# Fitting a helical minibinder to a phytocyanin domain

A site that mixes exposed hydrocarbon with polar and charged groups poses a chemical problem: a binder must cover the greasy parts without stripping water from polar atoms it cannot pair. The target here, a phytocyanin domain-containing protein from Apioideae, presented such a surface of loops and helices to an 81-residue minibinder.

Target sequence: MGQKVAITVPDTAPKQLATPAPVSSSGKDMSDDAVTTHIVGDEFGWSPSSGGASDYKAWASNRIFLVGDVLVFKFVNKLQDVALVPKSAYENCDTKKSAIAVYKTSPATVILNSAGYHYFTTTNPLMCDFGQQLVVNVRGR

Starting binder sequence: MNKVAILEVMLGVGKLFKAKKKERKEIVKEIDKLLEEGPDLDEEDIEDLKELKKSVKKYSKEAKKEVKKFIKKFLKRHKKR

A model of the two together, with the target as the first chain:
């Protein structure tokens, strides 16, 4: 089961010229079958900022999120957390009433189990107001 | 200033974010604790904390607004570093 071989599939199997989309029989046919792990915020991590949510909006806009992909939130343990919330709680930074899940230990590994919009923030409304907000639109495979 | 120090300042002053009138006096003591025992602060941060404390004690109805103004300025100052 180990890790996939670091070597990408070489040109030895480029027979896709005959079909408009790769055959879906195995995980290698679209080269997109691999699960992608997304490090939220990259090296900046999961933290408040003066720019508000725009920093994570920009980060997300450069990526495609598929069902089965993984988000990794890196934050300071004991001082920060991650909360999966409904859209309304996300928009109003009112997270005490309706957090769907709370992750208090960094790194927090979150599997994107379903298509659609997923809204992440924090249980601290102030940090939510200062940009610890992320929405991802997860696409089906 | 490192990320832990920034968060400690935010969390300390953030206690004023939900404070009611009587709780604000207790939480102003947290600002004093930051000034005395907290991370090394720039002179501008120290002055901003002193002004925040004064504003919260005097204009308690607007404490949430004053906390947000402080934090916005504080984060902007330390992002440029």
């Amino acid at each position: 089961m180990g890790q996939k071989v670091a070597i990408t599939v070489p040109d030895t199997a480029p027979k896709q010229l005959a079909t408009p989309a790769p055959v879906s029989s195995s995980g290698k046919d679209m080269s997109d079958d691999a699960v992608t792990t997304h490090i939220v915020g990259d090296e900046f991590g999961w933290s408040p900022s003066s720019g508000g949510a725009s920093d994570y909006k920009a980060w997300a806009s450069n990526r495609i999120f598929l069902v089965g992909d993984v988000l990794v939130f890196k934050f300071v343990n004991k001082l920060q957390d991650v909360a999966l919330v409904p859209k309304s709680a996300y928009e109003n930074c009112d997270t005490k009433k309706s957090a769907i899940a709370v992750y208090k230990t960094s790194p927090a590994t979150v599997i994107l189990n379903s298509a659609g919009y997923h809204y992440f923030t924090t249980t601290n409304p102030l940090m939510c107001d200062f940009g610890q907000q992320l929405v991802v639109n997860v696409r089906g495979r | 200033m490192n990320k832990v120090a920034i968060l400690e300042v935010m969390l300390g002053v953030g206690k004023l974010f939900k404070a009611k009138k009587k709780e604000r006096k207790e939480i102003v003591k947290e600002i004093d604790k930051l000034l005395e025992e907290g991370p090394d602060l720039d002179e501008e941060d120290i002055e901003d904390l002193k002004e925040l404390k004064k504003s919260v004690k005097k204009y308690s109805k607007e404490a949430k607004k004053e906390v947000k103004k402080f934090i916005k300025k504080f984060l902007k100052r330390h992002k440029k570093r």

All structures and binding outcomes were computed, and none was measured.

In the starting model, binder helix 1 lay across target Pro48, Val76, Leu79, Leu126 and Met127, while helix 4 met target Ser49, Ser50 and Phe130. Each variant was built on and compared with the baseline, the best design up to that point. Substitutions always refer to the binder.

## 1. Lys76 to Val and Lys79 to Leu

Binder Lys76, on helix 4, grazed target Ser50, and Lys79, in the following loop, formed a salt bridge with target Asp55. The variant was a better predicted binder and became the baseline, with both substitutions carried forward.

The new valine packed on target Ser50 and the leucine on target Phe44, while binder Arg81 gained contact with Phe44 and Asp55. Covering an aromatic ring may have been worth more than an exposed salt bridge, though neither substitution was tested alone.

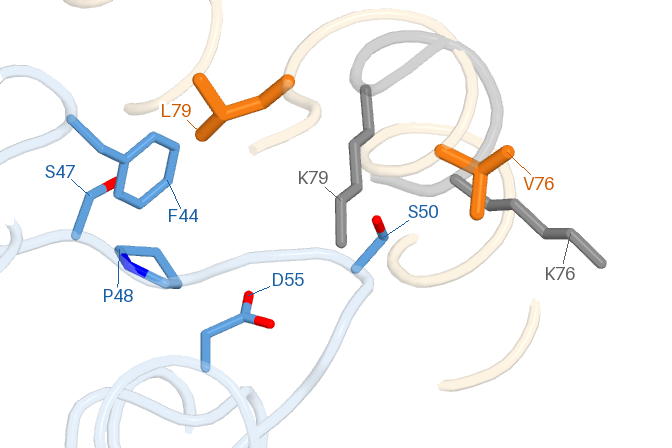
Lys79 to Leu and Lys76 to Val near target Phe44, Ser50 and Asp55, with old side chains gray, new ones orange and target residues blue. In every panel, a dashed line is a polar contact in that particular model; some don't hold up in repeat predictions, and the text doesn't count them.

## 2. Lys18 to Phe and Ile71 to Val

Binder Lys18 sat in a loop near the like charge of target Lys96, and Ile71, on helix 4, touched target Leu126 and Phe130. The pair was predicted to be harmless but no help, so the baseline stood.

Phe18 reached target Pro125, while the shorter Val71 kept only Phe130. A gain and a loss may have cancelled.

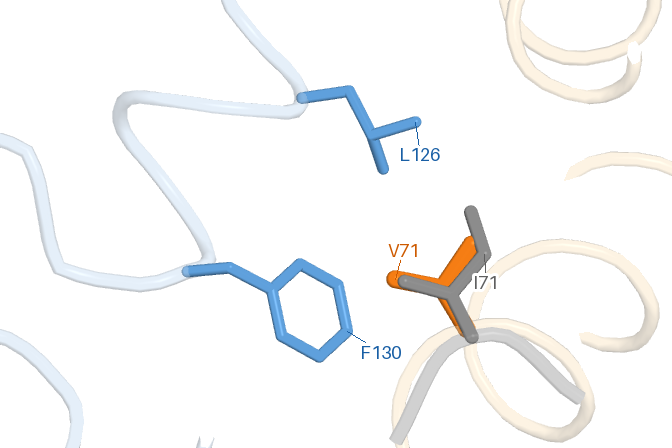
Ile71 to Val beside target Leu126 and Phe130.

## 3. Phe17 to Gln and Ala63 to Phe

On helix 1, binder Phe17 rested against target Leu126; Ala63, on helix 4, had no lasting target contact. This was a far poorer predicted binder.

The model could not place it reliably. Glutamine may have covered the leucine badly, or the bulk at position 63 may have disturbed the binder's fold.

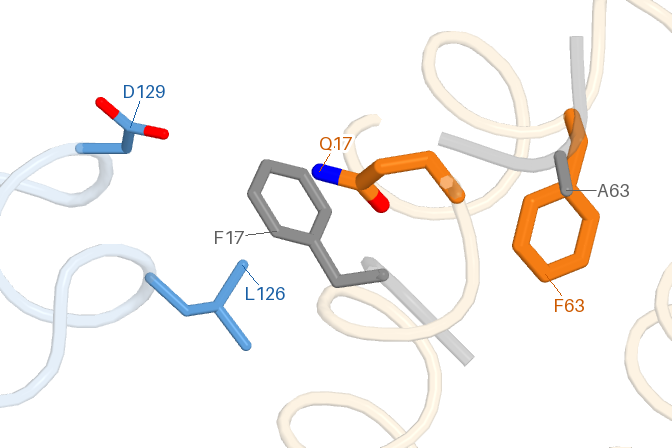
Phe17 to Gln and Ala63 to Phe, laid onto the earlier design's pose, with target Leu126 and Asp129.

## 4. Val4 to Asp and Glu51 to Lys

Binder Val4, early in helix 1, brushed target Val76 and Leu79, whereas Glu51, on helix 3, made no regular contact. Together the substitutions were predicted to be harmful.

Asp4 lay against target Val76, binder Leu7 lost target Leu79, and Lys51 found no partner. The cost plausibly came from pressing a carboxylate against hydrocarbon.

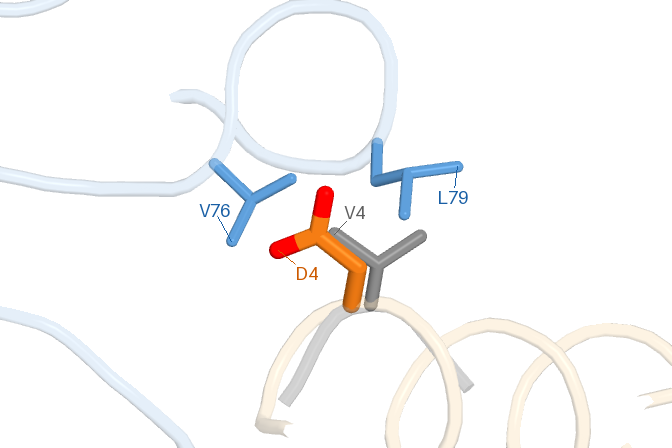
Val4 to Asp near target Val76 and Leu79.

## 5. Ser55 to Thr and Leu79 to His

Binder Ser55, on helix 3, did not engage the target, while binder Leu79 packed on target Phe44. The result was a poorer predicted binder.

Histidine kept Phe44 and added a hydrogen bond to target Ser47; Thr55 remained uninvolved. The bond may not have repaid the desolvation of a polar ring, or the branched threonine may have weakened its helix.

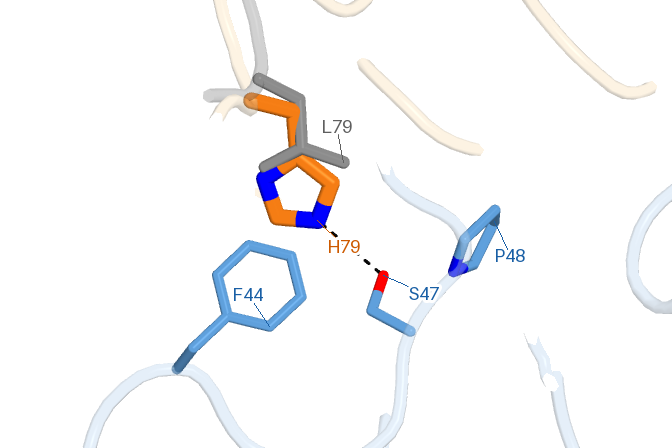
Leu79 to His beside target Phe44 and Ser47.

## 6. Lys3 to Glu and Glu8 to Tyr

Binder Lys3 hydrogen-bonded to the backbone of target Phe44 and touched target Val76, and Glu8, also on helix 1, skimmed target Leu79. The changes were predicted to be harmful.

Glu3 kept only Val76, Tyr8 made no stable contact, and binder Met10 lost target Leu126 and Phe130. Glutamate cannot donate a hydrogen bond as lysine does, which may have loosened the helix's seating.

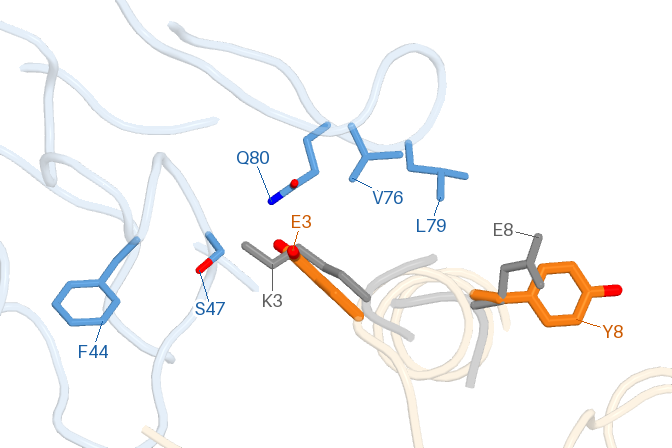
Lys3 to Glu and Glu8 to Tyr near target Phe44, Val76 and Leu79.

## 7. Leu75 to Asn and Lys80 to Phe

From helix 4, binder Leu75 met target Ser49, Ser50 and Phe130, while Lys80, in the tail, lightly touched target Phe44 and Ser50. The variant was a much poorer predicted binder.

No dependable pose emerged. Replacing a well-packed leucine with a small polar amide seemed the likelier cause, although Phe80 may have contributed.

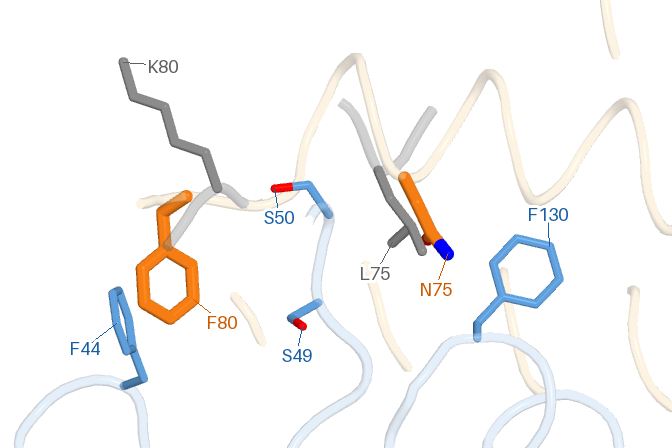
Leu75 to Asn and Lys80 to Phe with target Phe44, Ser49, Ser50 and Phe130.

## 8. Leu11 to Ile and Lys68 to Asn

Binder Leu11, on helix 1, touched target Leu79 and Met127. Lys68, on helix 4, paired with target Asp129 and lay against Phe130. This combination was predicted to be harmful.

Ile11 retained both partners, but Asn68 kept only Phe130, which binder Met10 lost. The missing salt bridge offered the simplest explanation, though isoleucine's different branching could also have mattered.

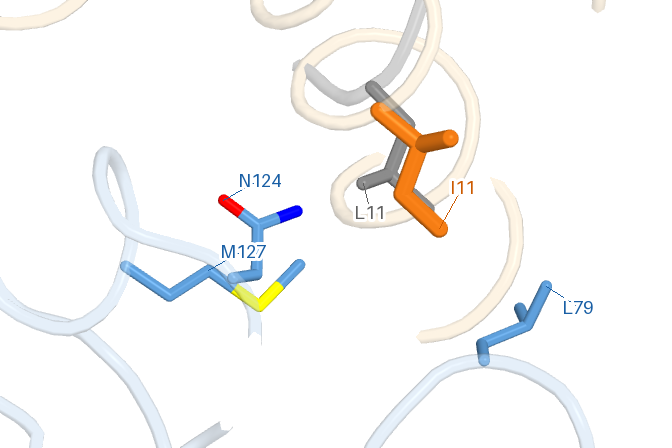
Leu11 to Ile beside target Leu79 and Met127.

## 9. Ile71 to Thr and Lys80 to Arg

Binder Ile71 packed against target Leu126 and Phe130, and Lys80 grazed target Phe44 and Ser50. The substitutions were predicted to be helpful, and both entered the new baseline.

Thr71 kept both partners, and Arg80 only brushed Phe44. Binder Lys3 gained a hydrogen bond to target Ser47, Val4 gained target Leu79, and Leu7 gained Met127. Meanwhile binder Met10 left target Phe130, and binder Val76 eased off Ser50. A smaller residue at 71 may have let the helices settle differently, but the credit belonged to the pair.

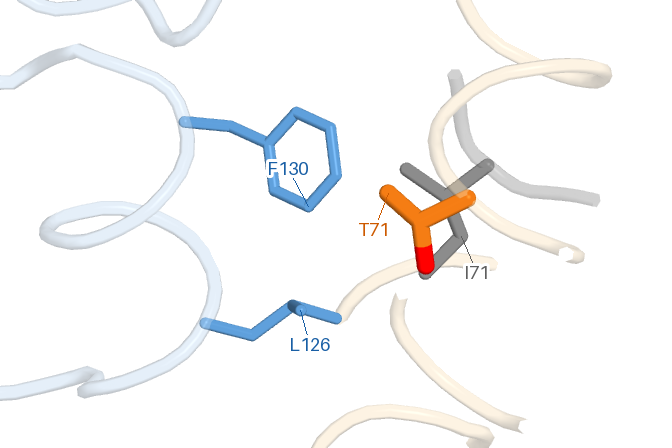
Ile71 to Thr beside target Leu126 and Phe130.

## 10. Leu11 to Glu and Glu30 to Asn

Binder Leu11 covered target Leu79 and Met127; Glu30, on helix 2, had no consistent partner on the target. The pair was predicted to be very harmful.

The variant's placement was uncertain. A charge between two nonpolar side chains was probably costly, and asparagine, a weak helix former, may have added to the damage.

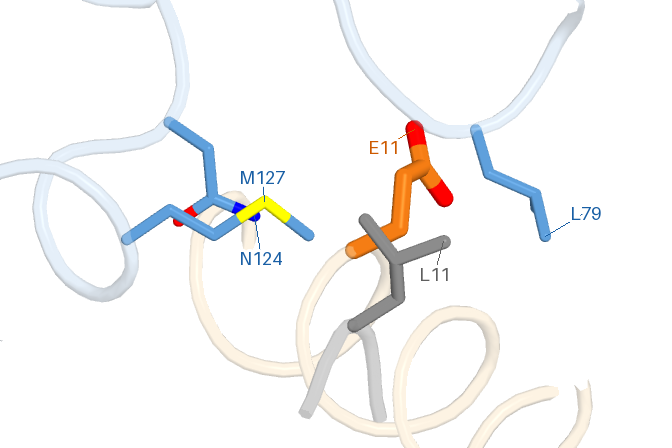
Leu11 to Glu near target Leu79, Asn124 and Met127.

## 11. Asn2 to Asp and Gly14 to Val

Binder Asn2, at the N-terminus, stayed clear of the target, and Gly14, on helix 1, just reached target Leu126. These changes gave a poorer predicted binder.

Asp2 stayed clear too, while Val14 packed on target Pro125 and Leu126. Contacts shifted elsewhere: binder Leu11, Lys68 and Leu75 each gained a partner, and Val4, Leu7 and Met10 each lost one. Valine may have levered helix 1 out of a close fit that glycine allowed.

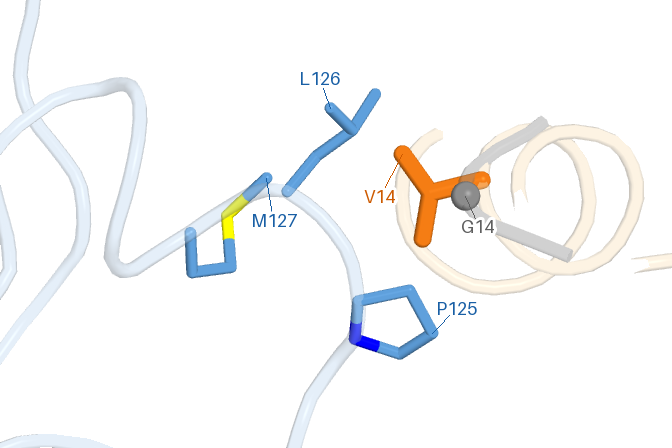
Gly14 to Val beside target Pro125 and Leu126.

## 12. Leu7 to Phe and Thr71 to Leu

Binder Leu7, on helix 1, nestled among target Pro48, Val76, Leu79, Gln80 and Met127, and Thr71 touched target Leu126 and Phe130. The variant was a far poorer predicted binder.

Both replacements kept those partners. However, binder Phe17 lost target Pro125 and Asp129, and Lys3 traded target Ser47 for the Phe44 backbone. The added bulk probably pushed the binder out of position.

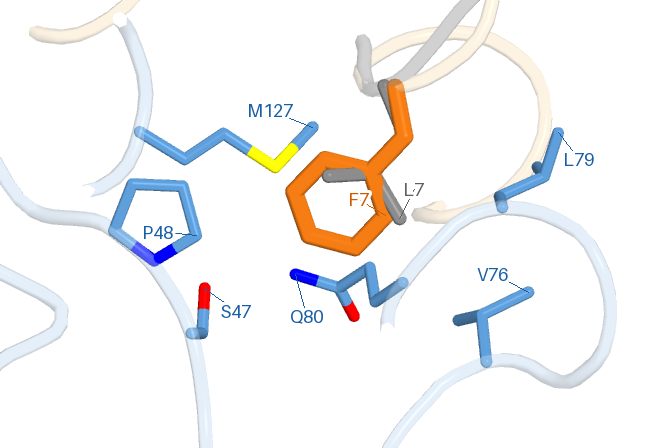
Leu7 to Phe among target Pro48, Val76, Leu79, Gln80 and Met127.

## 13. Lys3 to Arg and Leu75 to Phe

Binder Lys3 hydrogen-bonded to target Ser47, and Leu75 lay on target Ser49, Ser50 and Phe130. The substitutions were predicted to be severely harmful.

Arg3 preserved the bond, and Phe75 kept leucine's partners while adding target Pro48. The contacts did not explain the drop; a poorly fitting ring was one possibility.

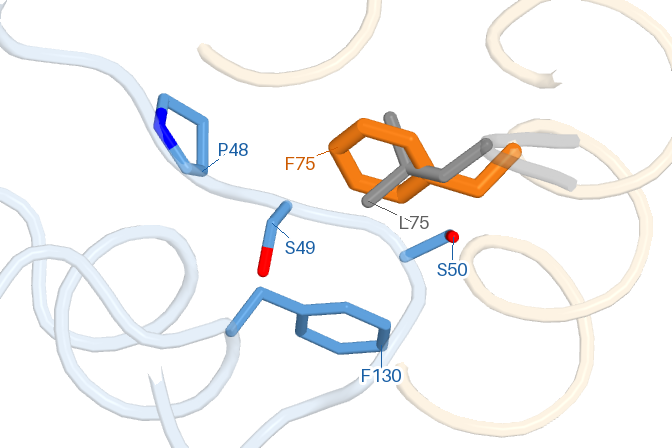
Leu75 to Phe with target Pro48, Ser49, Ser50 and Phe130.

## 14. Phe17 to Thr and Leu75 to Tyr

In this baseline, binder Phe17 spanned target Pro125, Leu126 and Asp129, while Leu75 met target Ser49, Ser50 and Phe130. Replacing both gave a much poorer predicted binder.

No convincing complex was modelled. Threonine offered little nonpolar surface and tyrosine may have been too large, so either could have been responsible.

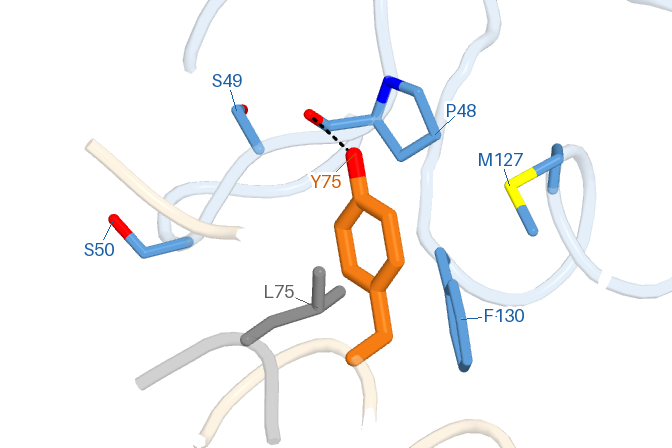
Leu75 to Tyr near target Ser49, Ser50 and Phe130.

## 15. Lys68 to Asn and Arg81 to Gly

Binder Lys68 formed a salt bridge with target Asp129 and touched Phe130. The terminal Arg81 similarly paired with target Asp55 and packed on Phe44. The double change was predicted to be highly harmful.

The binding mode became uncertain. Asn68 had been less damaging alongside Ile11 on the earlier baseline, which suggested that losing the second salt bridge compounded the loss of the first.

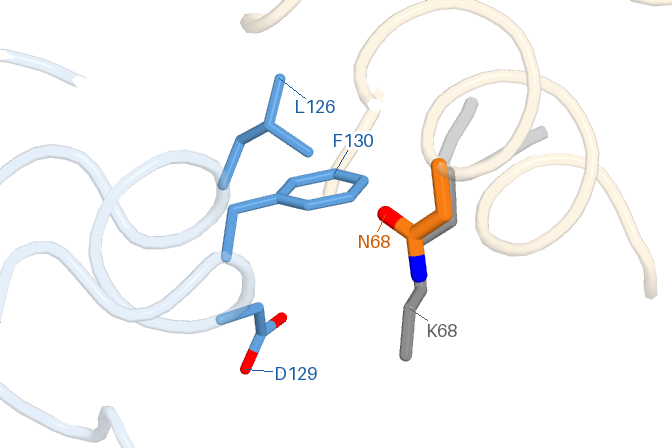
Lys68 to Asn beside target Asp129 and Phe130.

## 16. Leu7 to Phe and Lys18 to Glu

Binder Leu7 occupied the hollow around target Pro48, Val76, Leu79, Gln80 and Met127, and Lys18 touched target Pro125. This variant was a far poorer predicted binder.

Glu18 made a salt bridge with target Lys96, but Phe7 lost Pro48 and Met127. Binder Lys3, Met10 and Leu11 also lost target Ser47, Pro48 and Met127, respectively. Phe7 had now accompanied large losses with different companion substitutions, pointing to a ring that did not fit.

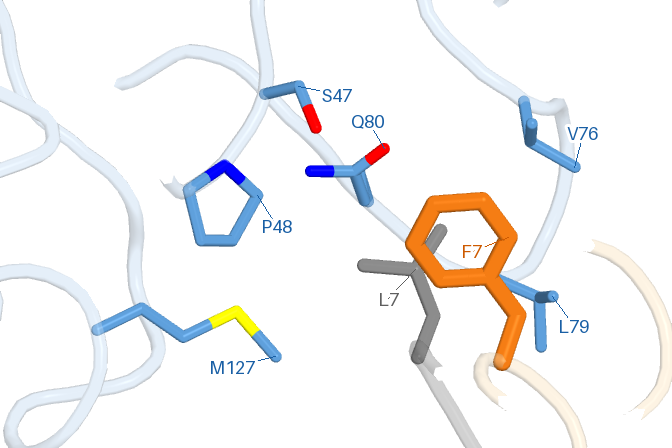
Leu7 to Phe with target Pro48, Val76, Leu79, Gln80 and Met127.

## 17. Leu11 to Glu and Phe17 to Leu

Binder Leu11 lay against target Leu79 and Met127, and Phe17 against target Pro125, Leu126 and Asp129. The pair was predicted to be harmful.

Glu11 exchanged its packing for a hydrogen bond to target Asn124, Leu17 kept only Pro125 and Leu126, and binder Val4 lost target Leu79. The bond apparently did not replace the nonpolar cover. Still, this milder result showed that Glu11 need not abolish the modelled pose.

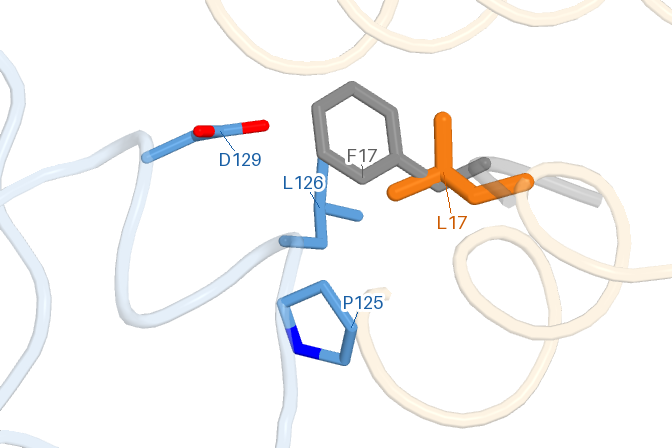
Phe17 to Leu beside target Pro125, Leu126 and Asp129.

## 18. Phe17 to Tyr and Thr71 to Ile

Binder Phe17 covered target Pro125, Leu126 and Asp129, while Thr71 met Leu126 and Phe130. The variant was a poorer predicted binder.

Both kept their partners, and Tyr17 added a hydrogen bond to Asp129. Binder Leu79 regained target Phe44, but Lys3 lost target Ser47 and Glu8 lost target Leu79. Restoring isoleucine may have undone the seating reached in variant 9, though the hydroxyl's cost could not be separated out.

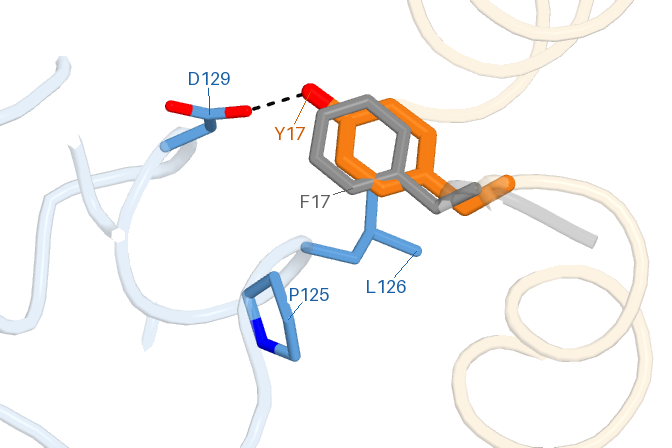
Phe17 to Tyr beside target Pro125, Leu126 and Asp129.

## 19. Leu7 to Met and Val76 to Tyr

Binder Leu7 contacted target Pro48, Val76, Leu79, Gln80 and Met127, whereas binder Val76 only skimmed target Ser50. The substitutions were predicted to be neutral, and the baseline was kept.

Met7 retained all of leucine's partners, and Tyr76 remained peripheral. Binder Lys3 switched from target Ser47 to the Phe44 backbone, and Val4 lost target Leu79. Flexible methionine could presumably adapt where a rigid ring could not.

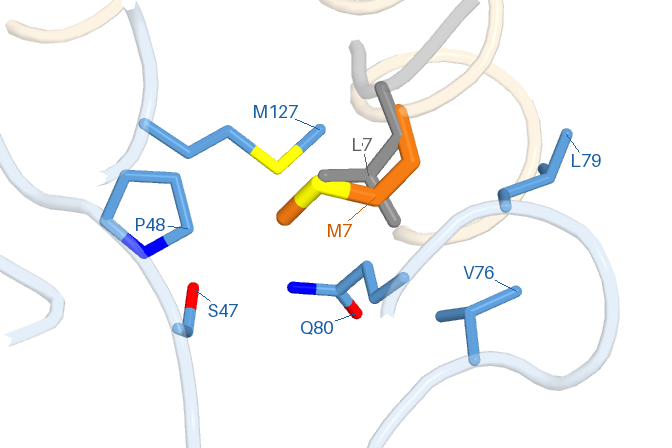
Leu7 to Met among target Pro48, Val76, Leu79, Gln80 and Met127.

## The resulting design and the target's preferences

The best design was variant 9, carrying Ile71 to Thr, Lys76 to Val, Lys79 to Leu and Lys80 to Arg. It was a far better predicted binder than the start, with a confidently modelled interface.

Final binder sequence: MNKVAILEVMLGVGKLFKAKKKERKEIVKEIDKLLEEGPDLDEEDIEDLKELKKSVKKYSKEAKKEVKKFTKKFLVRHLRR

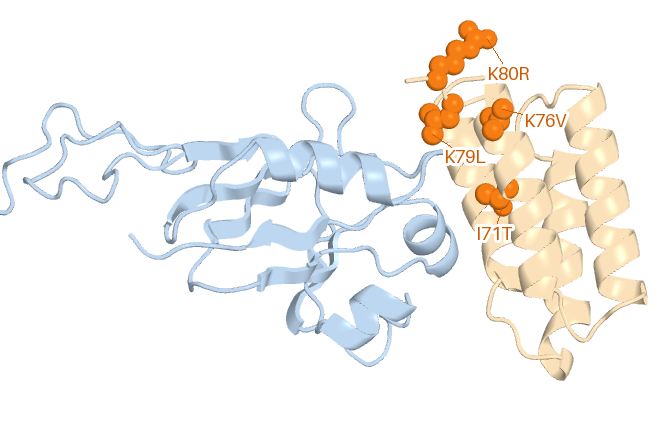
The whole final complex, with the target pale blue, the binder pale orange and side chains that differ from the start shown as orange spheres.

Because substitutions came in pairs, preferences at single positions remained inferences. On helix 1, the predictions favored Leu or Met at binder position 7, between target Pro48, Val76, Leu79 and Met127, supported by nonpolar Val4, Met10 and Leu11. Toward target Pro125 and Leu126, they favored Gly at 14 and Phe at 17.

Around target Phe130, helix 4 did best with compact Thr at 71 and Leu at 75. At the edges, the predictions favored binder Lys3 as a donor to target Ser47, and Lys68 and Arg81 as positive partners for target Asp129 and Asp55.

They disfavored aromatic rings at binder positions 7 and 75, acids at 3, 4 and 11, polar replacements at 17 and 75, and removal of the salt bridges to the two aspartates. A well-seated nonpolar center with positive charges at its rim was favored over extra bulk or an added hydrogen bond.